# Nanobody meets a bacterial synthetase domain: notes on an acidic helix and its neighbouring loop

A tyrosine is the most distinctive feature of this site. It sits in a loop beside a helix rich in acidic side chains, so a binder here meets an aromatic ring on one side and negative charge on the other. The target is the C-terminal domain-containing protein of a bacterial class II proline-tRNA ligase, the enzyme that loads proline onto its tRNA. The binder is a nanobody.

Every structure and every effect on binding below is computed, read from a structure prediction model's scoring of the interface; nothing was measured.

Target sequence: MPERLDAFQAQLLEDAIARREQNSYRGVETIGELAEILDGSGGYVYTGWSGDPAVEERIKEETKGTLRCIPGEEFRSAEAPTKCIGGEGDATMEVVWARAY

Starting nanobody: QVQLVESGGGLVQAGGSLRLSCGASGTVDSINLYGWYRQASGKQRELVASIARSGKTEYADSVKGRFTISRDNAKNTVYLQMNSLKPEDTAVYYCKAFTPTLGTVTFYWGQGTQVTVSS

Co-folded model of the target and the binder:
């Protein structure tokens, strides 16, 4: 009934979160670091972002990474990033980058 | 484990040159990216230049055309050639190594070397 279905769905969600976190990288501050991760294992890279679309364009051009989401509170880094990726200005948010393919 | 030791800092007149060295020891084959960072008194640490194993480089706009990062893999040493130095280049310069593994990033930092550019 609903309780058993909810428990099964909670387990599926927990497993998906664990798989995502195994391939999540935090504390990344430079475009070169982001590039090395995406060129290597790939995955989900958490950085600060000022909201400046010029930074987003530069990242796509230089790393092929695209902005995927603003993580919900339970997925945010324990230590909030204070600087925008690439060093130009303060972060106003934490975001996740990954390659589409 | 990686250890990084910087050298080559000092006092120099504006317009002069310095060459910084960063010697790496330990599990150096794991290092994907070396970087030079600097921190001026009262300011946040900033990237100056980085160099990947592939040879790909990145430079801060404020140093482009004046600074050159390079690496000597046989000596496990990374260099920063700093030309046309300005007083605003005065800072403690740090070497950083970046070693990503699956789901984990590891950074190693040197202790820093002081560069002072007099006007």

Residues are numbered sequentially along each chain, not by an antibody scheme. The tyrosine is the target's Y25, and the helix carries the target's E33, E36, I37 and D39. In the starting model, the binder's T101, G103 and V105 meet Y25, while its K96 forms a salt bridge with the target's E33 and its F98 lies against E33, E36 and I37.

## CDR2 facing the helix

Round 1 pairs two mutations, K56R in CDR2 and L102R in CDR3. Together they are predicted to strengthen binding, and the pair becomes the reference. K56 only grazes the target's E62, whereas R56 forms a salt bridge with the target's E36. R102 touches the Y25 loop as lightly as L102 did, and T101 loses its backbone H-bond to Y25. The new charge pair is a plausible source of the gain, but the two mutations are not separated.

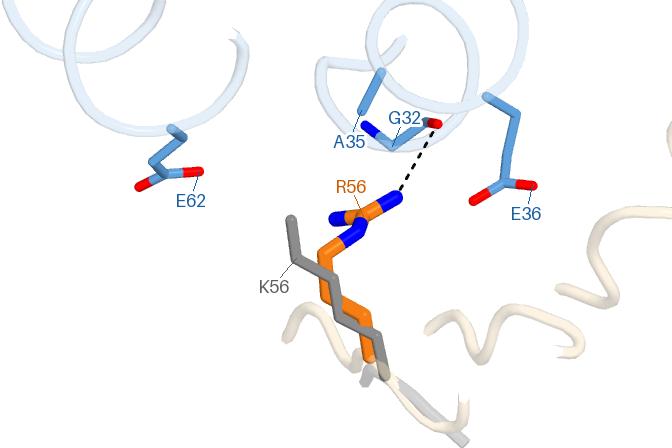
K56R, with the old side chain in gray, the new one in orange and the target's G32, A35, E36 and E62 in blue. Dashes in these pictures mark polar contacts in a single prediction; the text goes by what most predictions agree on, which may be fewer bonds.

Round 2 tries S54K, also in CDR2. Predicted binding is unchanged, and the reference stays. Neither S54 nor K54 holds a steady contact with the target, and the binder's L47 loses its packing on the target's T30. A positive charge probably does little here because it finds no acidic partner.

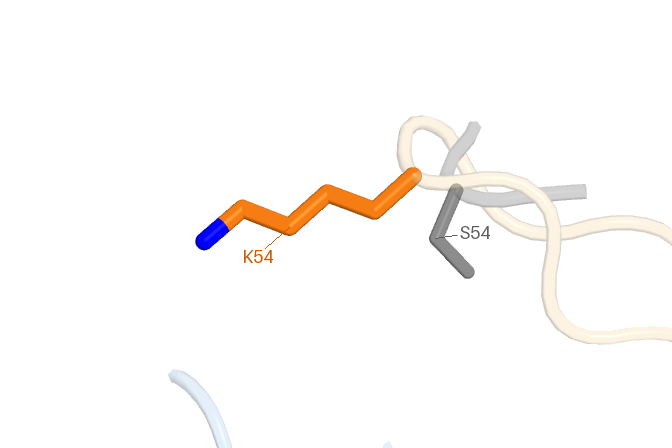
S54K, with no target residue close enough to be drawn.

## Around the target's G32 and E33

Round 3 combines E58L in CDR2 with F107Y at the end of CDR3. The predicted effect is strongly negative, so the reference is kept. E58 had used its side chain to H-bond the backbone of the target's G32 and to form a salt bridge with the target's R58; L58 only brushes G32. Y107 keeps the packing on the target's E33 and adds H-bonds to E33 and to the backbone of G27. Leucine cannot replace a charge, which may explain part of the loss, though the pair leaves the blame undivided.

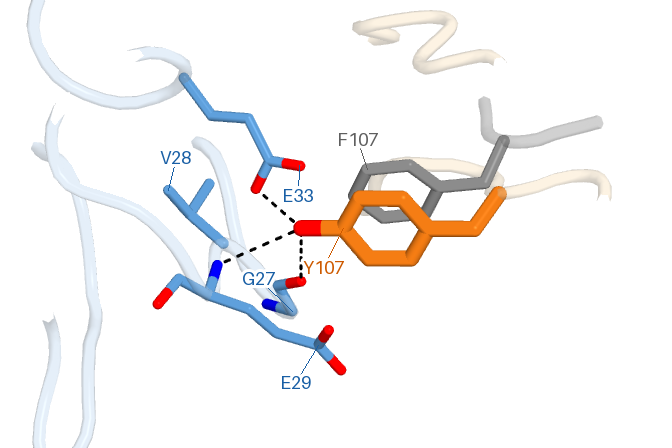
F107Y, with the target's G27, V28, E29 and E33.

Round 4 makes a single change, F107N. It is predicted to strengthen binding and becomes the new reference. The phenylalanine had packed on the target's G27 and E33, while N107 makes only slight contact with G27. Elsewhere, R102 gains a backbone H-bond to the target's Y25 and L33 loses its packing on G32. The gain comes despite lost packing; a smaller, polar residue may simply sit more easily beside an acidic side chain.

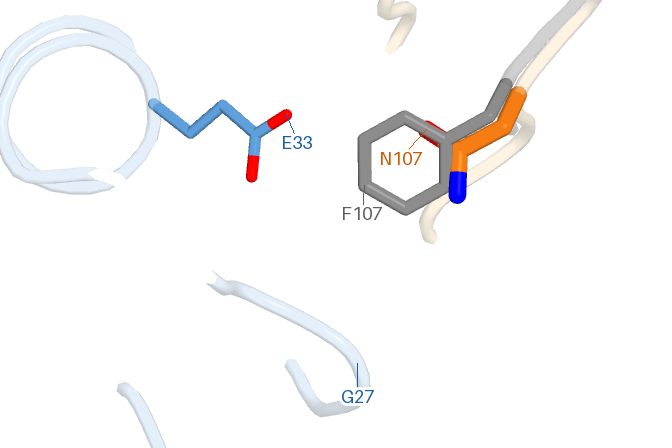
F107N, with the target's G27 and E33.

Round 5 joins N32R in CDR1 to E58M in CDR2. Predicted binding is unchanged, and the reference stands. R32 forms a salt bridge with the target's E36, where N32 had made only light contact. M58 gives up E58's H-bond to G32 and its salt bridge with the target's R58, packing instead on I31 and G32. One charge pair gained and another lost may roughly cancel, though the pair cannot prove it.

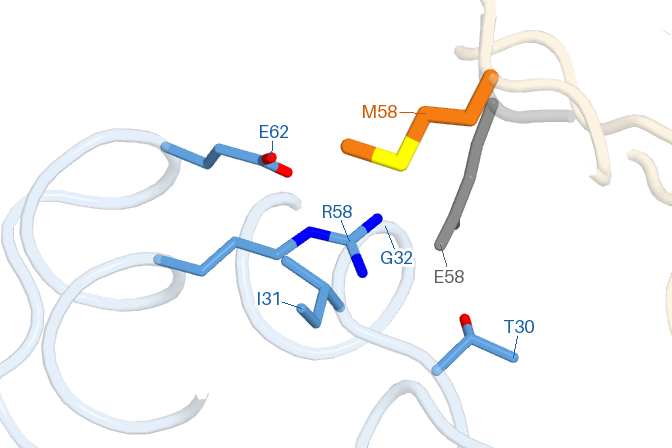
E58M, with the target's T30, I31, G32, R58 and E62.

## The centre of CDR3

Round 6 changes two CDR3 residues, F98L and V105Y. Predicted binding is greatly reduced, and the reference remains. Before the change, F98 packs on the target's E33 and I37, and V105 on Y25. Afterwards the model settles on no trustworthy placement, so the new contacts cannot be read. Losing the aromatic ring at 98 is one possible cause; the role of Y105 stays open.

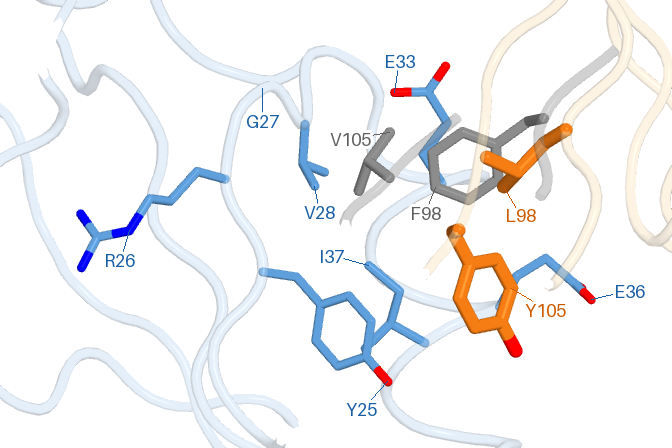
F98L and V105Y, laid onto the earlier design's pose, with the target's Y25, R26, G27, V28, E33, E36 and I37.

Round 7 is the mild T104S, in CDR3. Predicted binding stays level, and the reference does not change. Both side chains make only light contact with the target's Y25. L33 regains its packing on G32, while R102 loses its backbone H-bond to Y25. Serine is small and polar like threonine, so a neutral result is unsurprising.

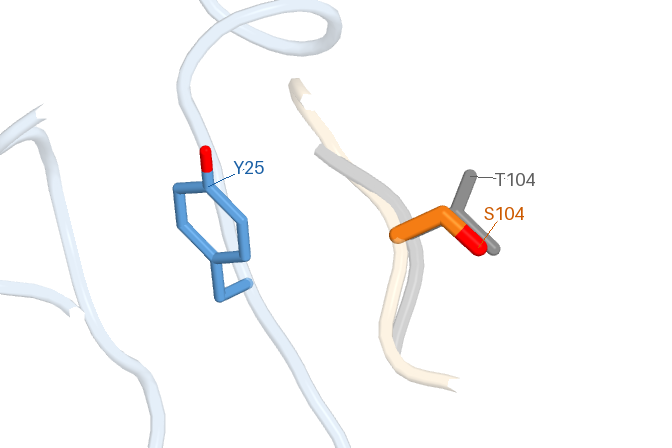
T104S, with the target's Y25.

Round 8 tests F98K alone. It is predicted to weaken binding severely, and the reference is retained. The packing of F98 on the target's E33 and I37 gives way to an interface the model cannot place reliably. Lysine might have been expected to suit the acidic helix, yet its charge apparently does not make up for the lost aromatic surface.

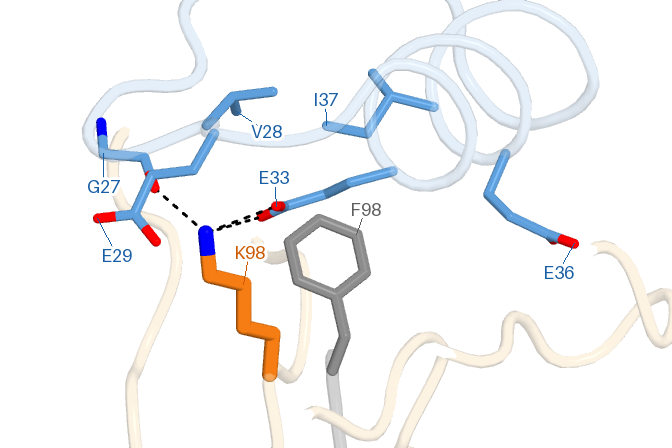
F98K, with the target's G27, V28, E29, E33, E36 and I37.

Round 9 brings F98I together with R102Y. The predicted effect is again strongly negative, leaving the reference in place. F98's packing on the helix and R102's backbone H-bond to Y25 can no longer be traced, as the new pose is unreliable. Isoleucine is greasy but lacks the flat ring, which may matter here; R102Y could also contribute.

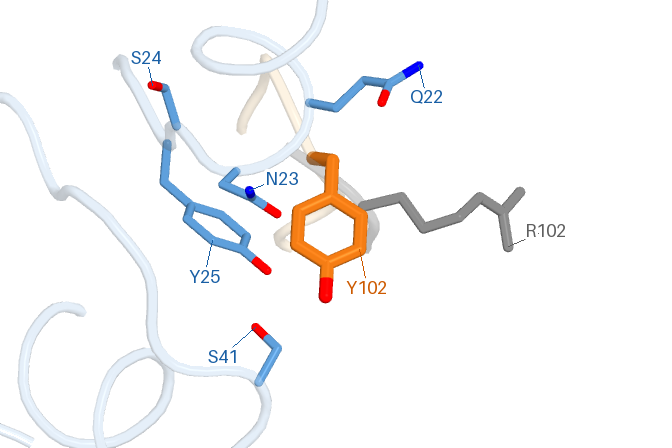
R102Y, with the target's Q22, N23, S24, Y25 and S41.

Round 10 pairs E58K with F98G. Predicted binding falls sharply, and the reference holds. E58 had been paired with the target's R58, where a lysine would put two positive charges near each other, while glycine removes the whole side chain at 98. Either change could plausibly hurt, and with no dependable pose the shares cannot be assigned.

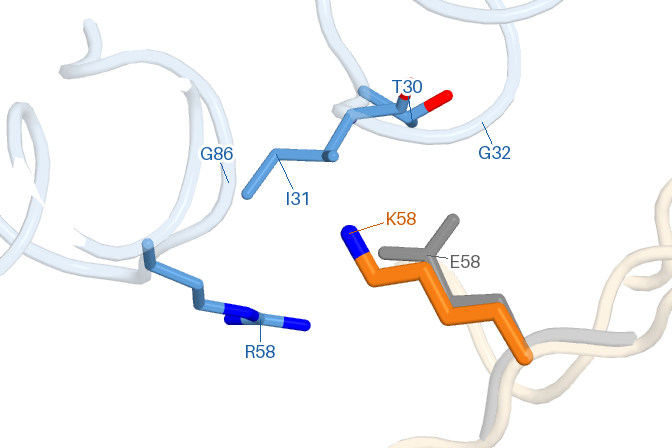
E58K, laid onto the earlier design's pose, with the target's T30, I31, G32, R58 and G86.

## CDR1, CDR2 and the acidic helix

Round 11 alters neighbours in CDR1, N32S and L33F. They are predicted to weaken binding greatly, so the reference is unchanged. S32 touches the target's E36 as faintly as N32 did. F33 keeps L33's packing on the target's E33 and E36 and adds G32. The contacts therefore do not explain the drop; the bulkier ring may fit poorly, but that is a guess.

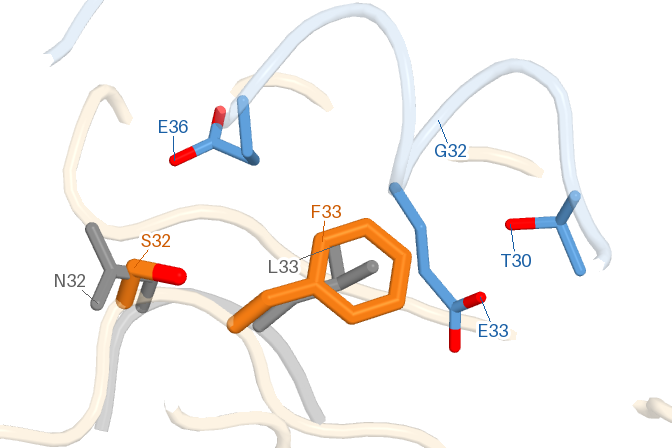
N32S and L33F, with the target's T30, G32, E33 and E36.

Round 12 sets R56G beside N107F, which restores the starting residue at 107. Predicted binding is much reduced, and the reference stays. R56, by now only skimming the target's A35 and D39, becomes a glycine with no steady contact. F107 packs on G27 and E33 again, and F98 gains E36, but P100 loses its packing on Y25 and I37, and R102 its backbone H-bond to Y25. The loss of arginine's charge near acidic residues may add to the cost of the bulky ring.

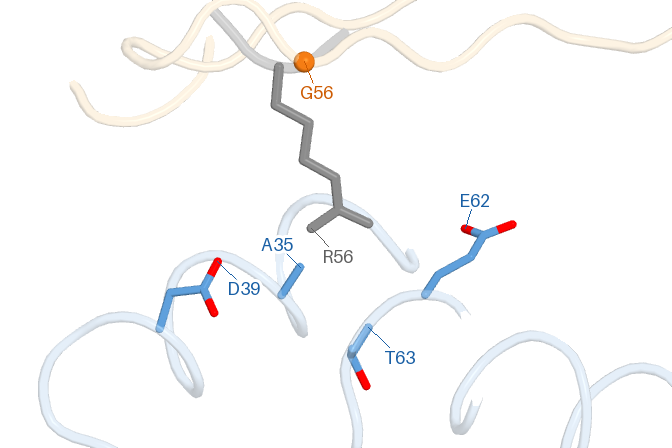
R56G, with the target's A35, D39, E62 and T63.

Round 13 replaces two CDR3 residues at once, K96L and F98E. The predicted effect is severely negative, and the reference survives. K96 had formed a salt bridge with the target's E33, and F98 had packed on E33 and I37; the variant has no dependable pose. Removing a positive charge and adding a negative one beside an acidic helix should both be unfavorable, though their shares are unknown.

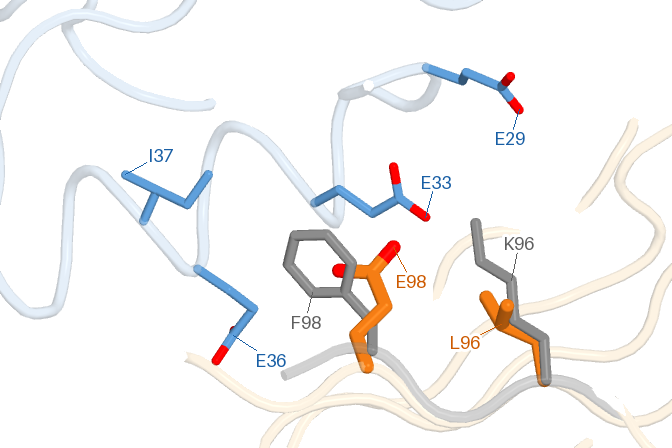
K96L and F98E, laid onto the earlier design's pose, with the target's E29, E33, E36 and I37.

## CDR3 along the Y25 loop

Round 14 is a single CDR3 mutation, G103S. It is predicted to weaken binding, and the reference is kept. G103 had made backbone H-bonds to the target's Q22 and Y25. S103 keeps the one to Y25, and its side chain bonds to the backbone of Q22 and N23, but R102 loses its backbone H-bond to Y25. The contacts explain little of this; added bulk may disturb a tight stretch.

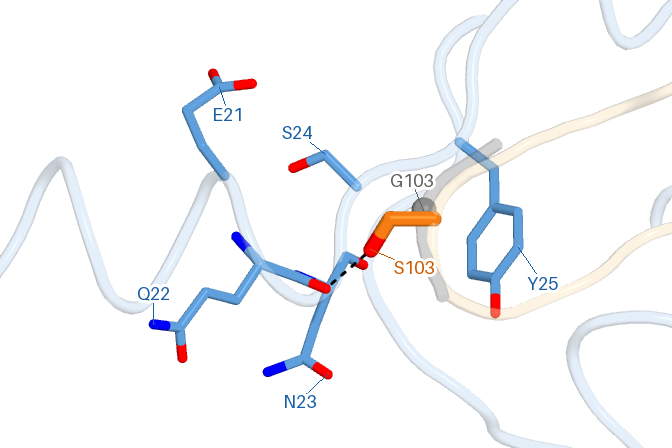
G103S, with the target's E21, Q22, N23, S24 and Y25.

Round 15 links P100L and G103A. Predicted binding is unchanged, and so is the reference. L100 packs on the target's Y25 and I37 just as P100 did. A103 swaps its backbone H-bonds for packing on Q22 and Y25, while K96 adds a salt bridge with E29. Similar greasy contact at 100 may help keep the balance.

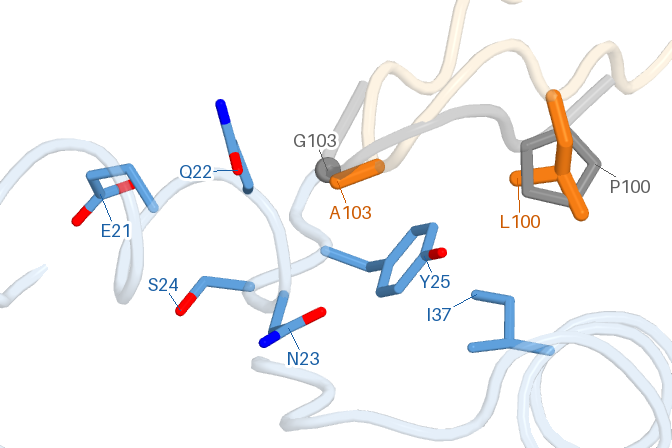
P100L and G103A, with the target's E21, Q22, N23, S24, Y25 and I37.

Round 16 couples R56H with T104Y. Predicted binding is reduced, and the reference remains. H56 has no steady contact, and Y104 still only skims the target's S24 and Y25. K96 gains a salt bridge with E29, but R102 and G103 both lose backbone H-bonds to Y25. Histidine carries a weaker positive charge than arginine, a possible but unproven reason.

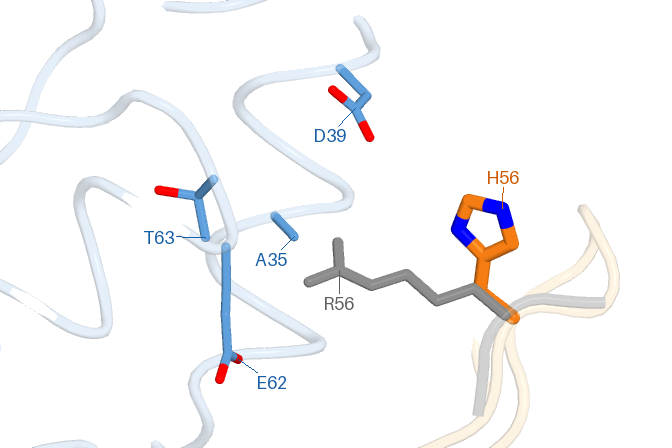
R56H, with the target's A35, D39, E62 and T63.

Round 17 combines T99I with V105Y, both in CDR3. The pair is predicted to strengthen binding and becomes the reference. I99, like T99, has no steady contact. V105 had packed on Y25; Y105 instead packs on the target's R26 and V28, and its side chain H-bonds to the backbone of R26 and G27. R56 gains packing on A35 and E58 on I31, although P100 and R102 lose contacts with Y25. Tyrosine's mix of ring and hydroxyl plausibly suits this loop, but T99I may share the credit.

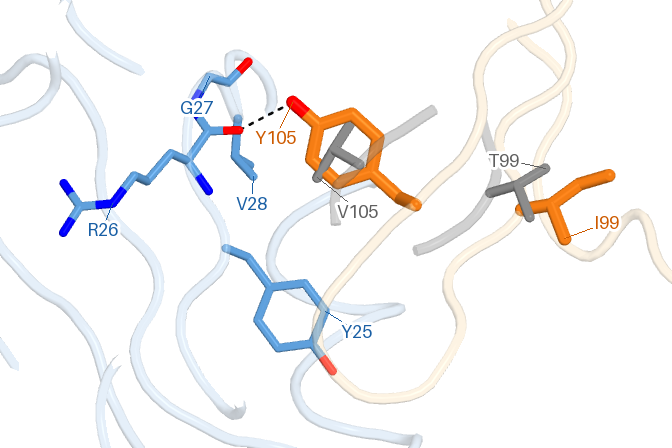
T99I and V105Y, with the target's Y25, R26, G27 and V28.

## The best design and what this target wants

The round 17 design is the overall best, with predicted binding far stronger than the start's. It carries K56R, T99I, L102R, V105Y and F107N.

Final nanobody: QVQLVESGGGLVQAGGSLRLSCGASGTVDSINLYGWYRQASGKQRELVASIARSGRTEYADSVKGRFTISRDNAKNTVYLQMNSLKPEDTAVYYCKAFIPTRGTYTNYWGQGTQVTVSS

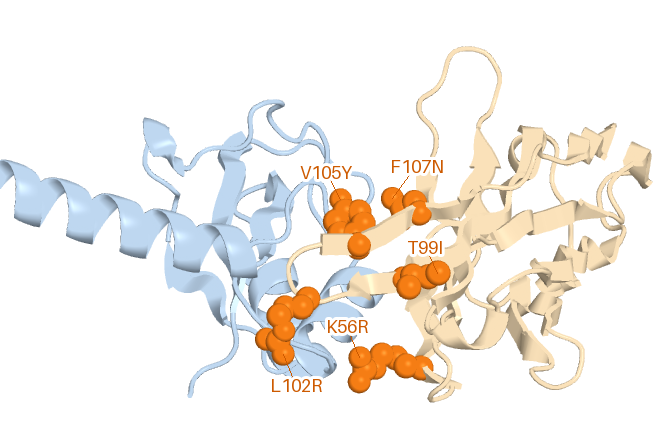
The whole final complex, with the target in pale blue, the binder in pale orange and the side chains that differ from the start as orange spheres.

The predictions favor an aromatic anchor against the helix. F98 packs on the target's E33, E36 and I37, and every replacement tried there goes with a severe predicted loss, although only F98K was tested alone. Around it, positive charge suits the acidic surface: K96 pairs with E33, and R56 with D39 in the final model. The evidence for both is suggestive, since their mutations came in pairs.

Along the Y25 loop, the predictions favor a tyrosine at 105, provided F98 is intact, and a small residue at 103, where serine alone is already unfavorable. At 107 they favor a small polar asparagine over phenylalanine, a reminder that more packing does not always mean better predicted binding. L33 is best left alone until L33F is tested without N32S. E58 is less clear: methionine is tolerated alongside N32R, while leucine and lysine appear only in pairs that fare badly.

What to avoid, then, is losing the ring at 98, putting negative charge against the acidic helix, and spending mutations on positions such as 54 that do not reach the target.